Designing a minibinder against an ascorbate-specific PTS EIIA component

The target is the EIIA component of an ascorbate-specific phosphotransferase system (PTS) from Bacillota, or possibly one domain of it. Its site combines a methionine-rich helical surface with strands and loops carrying aliphatic, aromatic and charged side chains.

Target sequence: MISTALNASTIRLNVNAKNWEDAARKAGDLLLKNKSINEEYIESMVQSVHEFGPYIVIAPGIALFHARPESNVYEICLSMLTLQTPVEFGAGDKDPVDLIFALGAIDHDSHLQLMAGLMKVLQDNNLLESIRKAQSVEQVIKLINYKLEE

Starting 71-residue binder: DRRRAGLVASMIILELMHSPDMERLARRARREGRGSRAEFIRRVRRFVERRMRGMPPEIRRRAREKLSQLR

A model of the two together, with the target as the first chain:
Amino acid sequence: MISTALNASTIRLNVNAKNWEDAARKAGDLLLKNKSINEEYIESMVQSVHEFGPYIVIAPGIALFHARPESNVYEICLSMLTLQTPVEFGAGDKDPVDLIFALGAIDHDSHLQLMAGLMKVLQDNNLLESIRKAQSVEQVIKLINYKLEE
Amino acid sequence: DRRRAGLVASMIILELMHSPDMERLARRARREGRGSRAEFIRRVRRFVERRMRGMPPEIRRRAREKLSQLR
């Protein structure tokens, strides 16, 4: 599931983001361009952080944007950015963030499957360091697919 | 291990924050009006903590740490 969602159109490396909101919008734009979501979903992801604080910083250096899909997510989707300069979310010792995900799911089961696959990637610290050092999107795809096929 | 417990706690919090039950809590709070932002955030923390009561102690402890960061 995430091996299909993460591909050359949904991964960008060494992205320059002005701040956490810019990073969210850039990650969301990849999904918008694929027509997986609409603009309202991007706004929902951003507003949830304004409303509740940076709860979506889920581990040191890692943020996972998502919101309730409502009528704004059209297919299961996931984007990933690595940031050239890490950004502050206000998440204390989990700041700064250099690895950004944006997730859209259309139902509870697809959401759970996507989160389970993502968990396998995120709990492997060596894999994350290899992703941070990757020189091409193709390398990142290869690393992730190899991990998921284990 | 410690990394895995932190990630599990974060994933559960994300799931609960985006659940229909949380949306109903937020809508009810807006309709009732009057609470401070701090009071609303306290209700959110309590909602999440109640839903996590059956979880292993380390997961719940890590979740409480993360919930303390809600502003």

At the start, the binder's first helix runs from target N125 past M119 and I58 to Y55 and H66. Its second, third and fourth helices reach target R68, F52 and K94, respectively. Every structure and effect on binding here is computed from a model's assessment of the predicted interface, not measured. Each design is built from and compared with the incumbent, the best design so far, and all changes are in the binder.

1. R3L + L7Y is expected to be a far weaker binder. In the incumbent, binder R3 hydrogen-bonds to target N125, and binder L7 rests against target M119, L122 and Q123. The variant cannot be placed reliably on the target, so a lost hydrogen bond and crowding by the tyrosine are only possible explanations. The starting design stays.

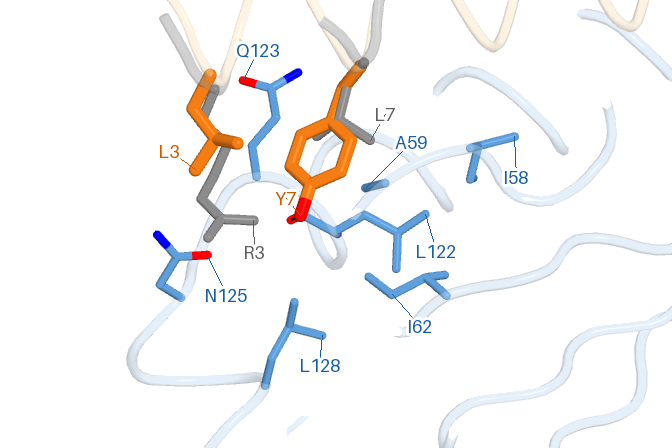
R3L + L7Y near target I58, L122, Q123 and N125, with old side chains gray, new ones orange and target residues blue. Here and below, any dashes link polar atoms that lie close in one sampled model; the text counts only contacts that most of the models share.

2. With E23D + R37F, computed binding goes down sharply, and both changes are dropped. Binder E23 normally lies against target R68, while binder R37 hydrogen-bonds to the backbone of target E51. A phenylalanine side chain cannot make that bond, which may matter, but there is no trustworthy model of this complex to check.

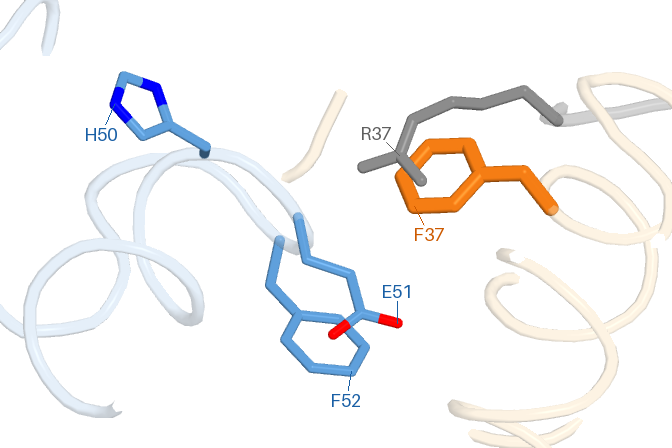
R37F laid onto the earlier design's pose, beside target H50, E51 and F52.

3. L7I leaves computed binding about where it is. Isoleucine keeps the contacts with target M119, L122 and Q123 and adds target A59. This patch seems to accept either aliphatic shape, and the incumbent keeps its leucine.

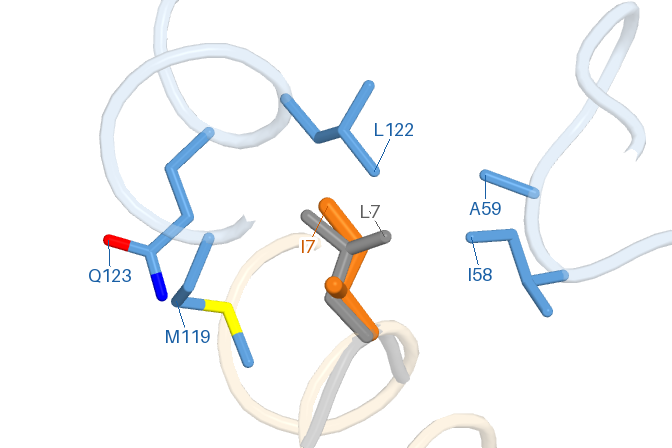
L7I among target I58, A59, M119, L122 and Q123.

4. R4K + L7H + L14F sends computed binding far down and is discarded. In the incumbent's first helix, R4 touches target Q123, L7 covers the patch around target M119, and L14 nestles among target Y55, I56, I58, L64 and H66. A polar ring at 7 or a bulky one at 14 could disrupt this packing, though the variant's placement is too uncertain to say.

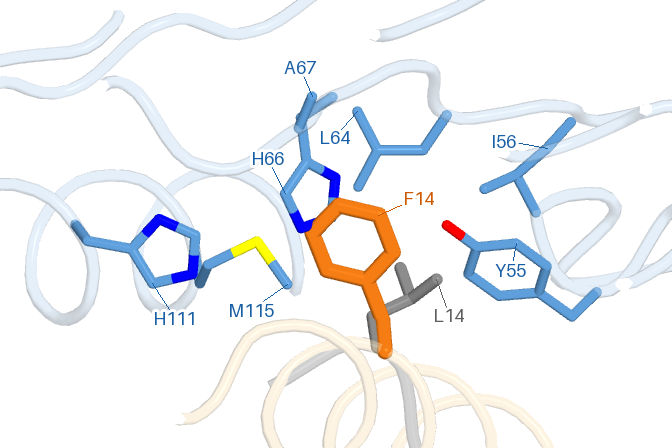
L14F superimposed on the earlier design's pose, with target Y55, I56, L64 and H66.

5. R3Y + M22F is expected to be a stronger binder and becomes the incumbent. Where arginine reaches only target N125, binder Y3 spreads across target A59, P60, Q123 and N125, and its hydrogen bond goes to the backbone of target L122. In the second helix, F22 meets target F52, whereas methionine has no steady partner. Binder K66 also gains contacts with target Y55 and V57. Both rings plausibly help by covering more surface, but their effects are not separated here.

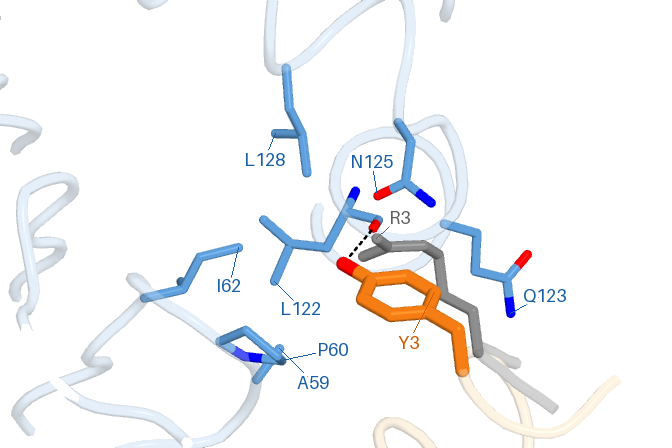
R3Y beside target A59, P60, L122, Q123 and N125.

6. Computed binding goes up with K66H, which is carried forward. The fourth-helix lysine sits close to target K94, another positive charge. Histidine hydrogen-bonds to that residue instead and retains the packing and backbone hydrogen bond at target Y55, while giving up the bond to target V57. Binder Q69 also picks up target A91. The likely benefit is that a mostly neutral side chain turns repulsion into attraction.

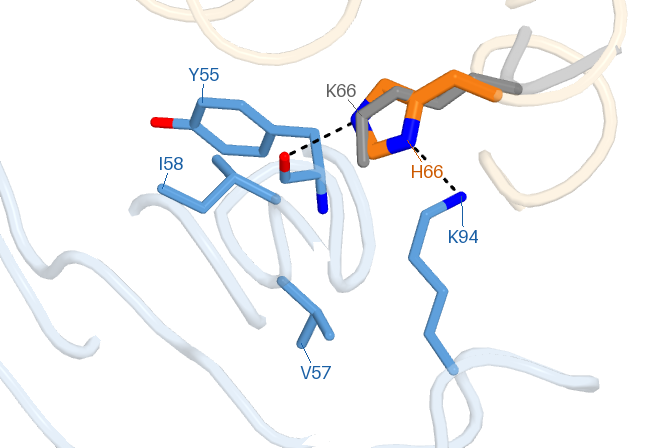
K66H with target Y55, V57, I58 and K94.

7. H18D + R37H gives what is expected to be a stronger binder, and both changes are kept. Binder H18 hydrogen-bonds to target Y55 and the backbone of target H66, whereas aspartate bonds to two target histidines, H66 and H111. A carboxylate is a good acceptor for such donors. Binder H37 preserves the bond to the backbone of target E51. Elsewhere, binder I41 gains target F52 and binder L14 loses target L64. The histidine pairing is a tempting explanation, but either change could be responsible.

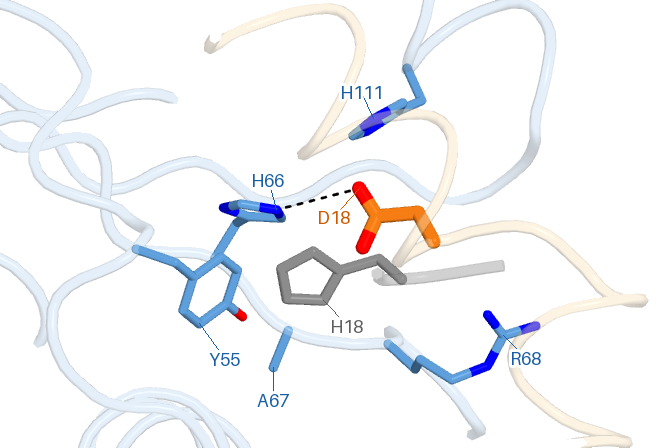
H18D near target Y55, H66, R68 and H111.

8. For E23Y + R30Y + R71H, computed binding goes down steeply, so the incumbent stands. Binder E23 and R30 form salt bridges with target R68 and E51, respectively, and the tyrosines touch the same partners without pairing charges. Terminal binder R71 lies against target P54 and bonds to the backbones of target F52 and G90, while histidine only grazes target F52 and G53. Any of these losses could contribute.

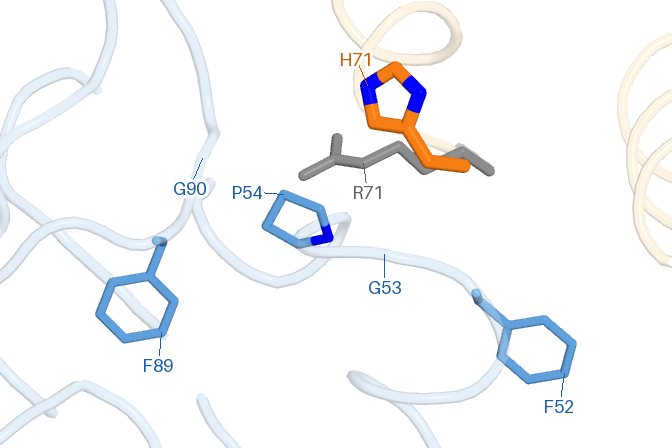
R71H beside target F52, G53, P54 and G90.

9. G33A + F47W + Q69M is expected to be a stronger binder and takes over as incumbent. In the fourth helix, Q69 touches target P54 and K94, and methionine extends that to target Y55 and A91. A flexible nonpolar chain seems well suited to these loops. Binder positions 33 and 47 have no lasting target contact before or after, but might contribute through the binder's own fold. The backbone of binder D18 loses its hydrogen bond to target R68.

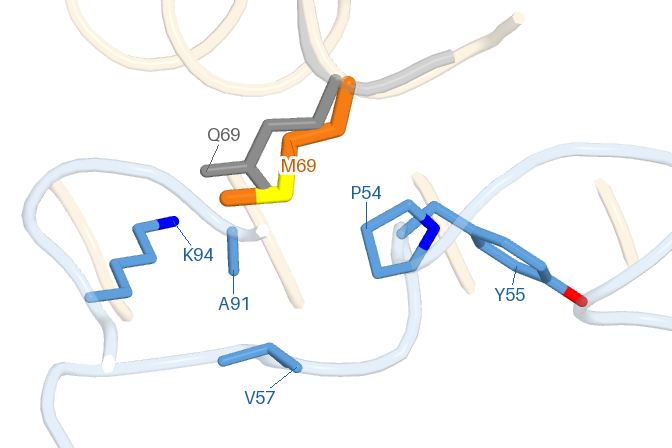
Q69M among target P54, Y55, A91 and K94.

10. M17H + H66M is expected to be a much weaker binder and is set aside. Binder M17 packs against the rings of target F52 and Y55, where a more polar histidine may fit poorly. Methionine at binder position 66 cannot reproduce histidine's side-chain hydrogen bonding near target Y55 and K94. Both explanations rest on the old contacts, since no dependable bound arrangement emerges.

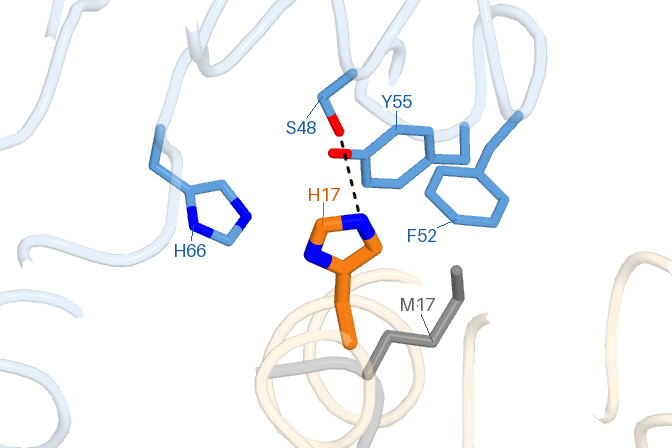
M17H with target S48, F52, Y55 and H66.

11. V8M makes no appreciable difference to computed binding. Both side chains touch only target M119, so the extra length appears to find nothing new. The backbone bond from binder D18 to target R68 returns without evident benefit, and valine stays.

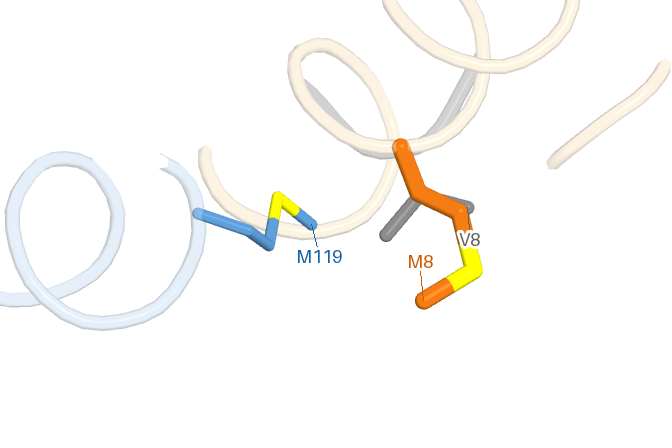
V8M next to target M119.

12. With I41L, computed binding holds about level. Isoleucine in the third helix sits against target F52, which leucine merely brushes. Binder M69 loses target K94, while binder D18 and R71 gain backbone hydrogen bonds to target R68 and G53. These shifts may cancel or simply matter little, and the change is not kept.

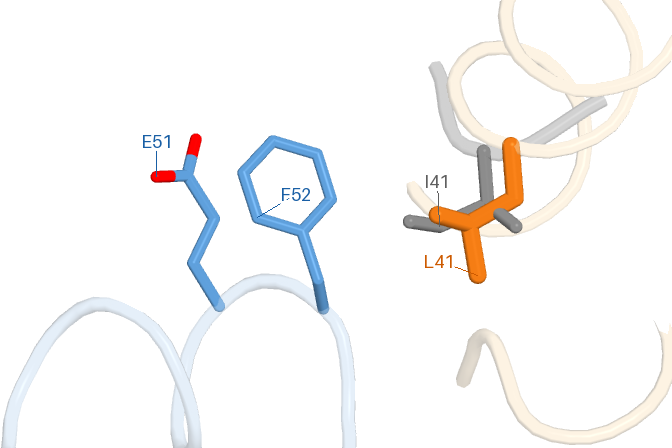
I41L beside target E51 and F52.

13. Computed binding goes down a long way with L7Q + F22M, and neither change survives. Glutamine remains against target M119 and Q123 and bonds to the backbone of target L122, but loses leucine's packing on target I58 and L122. Binder Y3 loses its own bond to that backbone, along with target A59 and P60, suggesting that glutamine displaces it. Binder position 22 also lets go of target F52, so the damage could come from either place.

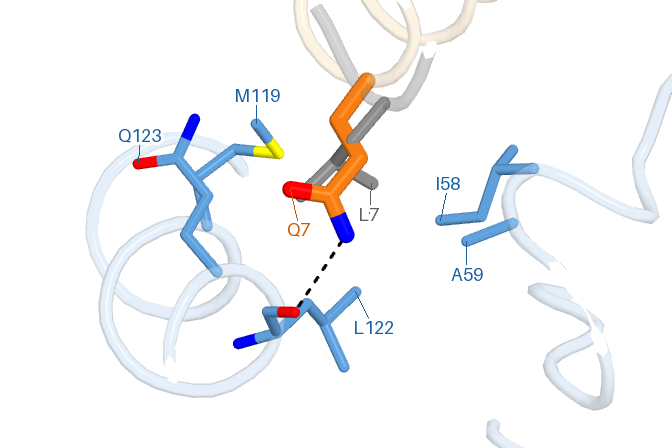
L7Q among target I58, A59, M119, L122 and Q123.

14. L7I + F22L is expected to be a weaker binder, leaving the incumbent in place. Isoleucine trades target I58 for A59, and leucine at 22 has no steady hold on target F52. Binder Y3, L14 and E15 each lose a contact, while L14 and D18 each gain one. Because L7I alone is neutral in design 3, the missing ring at 22 is the likelier cause, although that comparison uses an earlier incumbent.

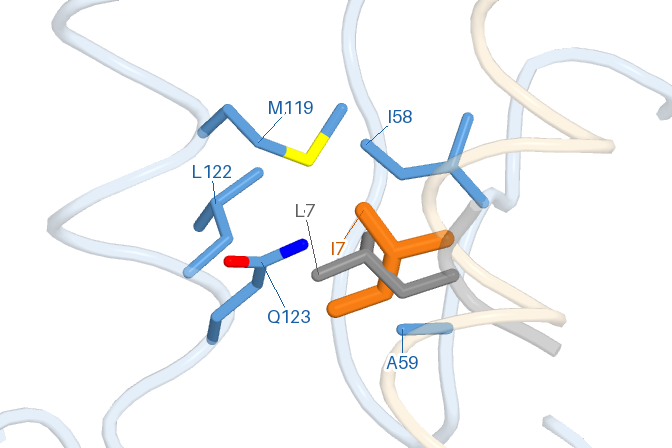
L7I near target I58, A59, M119, L122 and Q123.

15. R4K + E23D is expected to bind about as well as the incumbent and is not adopted. Lysine keeps little of arginine's contact with target Q123, and aspartate keeps the salt bridge to target R68 without glutamate's packing. This tolerance points toward R37F in design 2, and L7H or L14F in design 4, as the harmful changes, allowing for the different backgrounds.

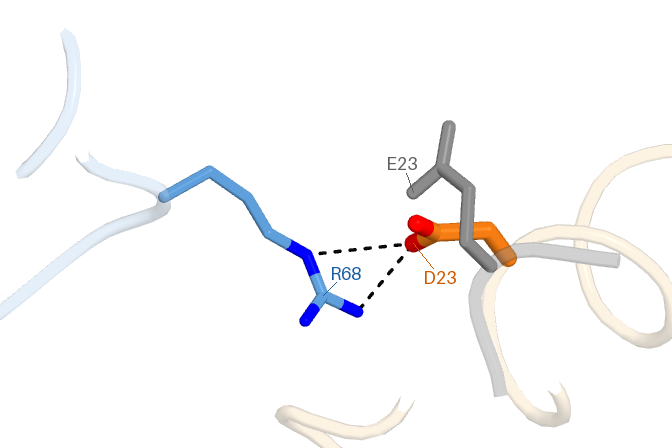
E23D next to target R68.

16. After E23R, computed binding is essentially unchanged, and glutamate stays. Arginine still touches target R68 but now faces it with a like charge, while forming a new salt bridge to target E70. The new pairing may offset the loss of the old one.

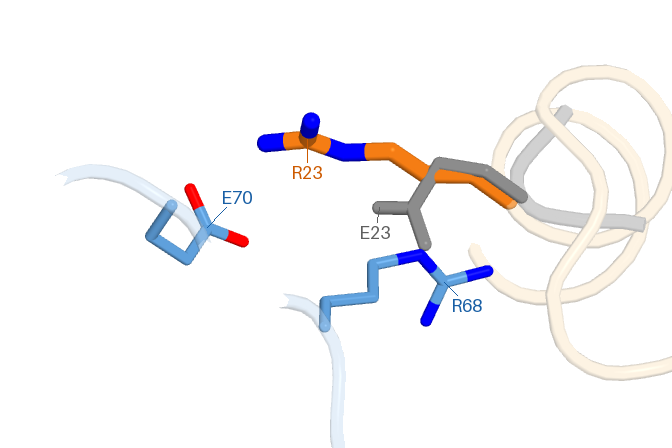
E23R with target R68 and E70.

The best overall is design 9, which carries R3Y + H18D + M22F + G33A + R37H + F47W + K66H + Q69M. It is expected to be a far stronger binder than the start, and its interface is predicted with confidence.

Final sequence: DRYRAGLVASMIILELMDSPDFERLARRARREARGSHAEFIRRVRRWVERRMRGMPPEIRRRAREHLSMLR

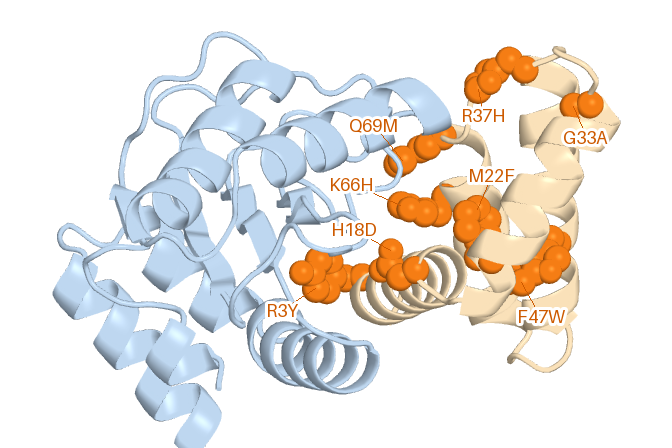
The final complex, with the target pale blue, the binder pale orange and side chains that differ from the start as orange spheres.

Against this target, the predictions favor a nonpolar first-helix face, with binder L7, M11, L14 and M17 running from target M119 and M115 across I58 to Y55 and F52. Binder position 7 suits leucine, or isoleucine in the starting background. The favored designs flank this face with aromatics: tyrosine at 3, bonding to the backbone of target L122, and phenylalanine at 22, against target F52.

Around that core, the clearest predicted preference is for histidine over lysine at binder position 66, beside target K94. Aspartate at 18 facing the target's histidines, a hydrogen-bond donor at 37 and methionine at 69 also appear favorable, though each is tested only alongside other changes. Binder positions 4, 8 and 41 tolerate similar residues, and 23 accepts either charge.

The predictions argue against polar or aromatic residues at binder position 7 and against removing the ring at 22. On the evidence of combined changes, they also advise caution with leucine at 3, phenylalanine at 14 or 37, histidine at 17, methionine at 66, and giving up the salt bridges at 23 and 30 together with binder R71.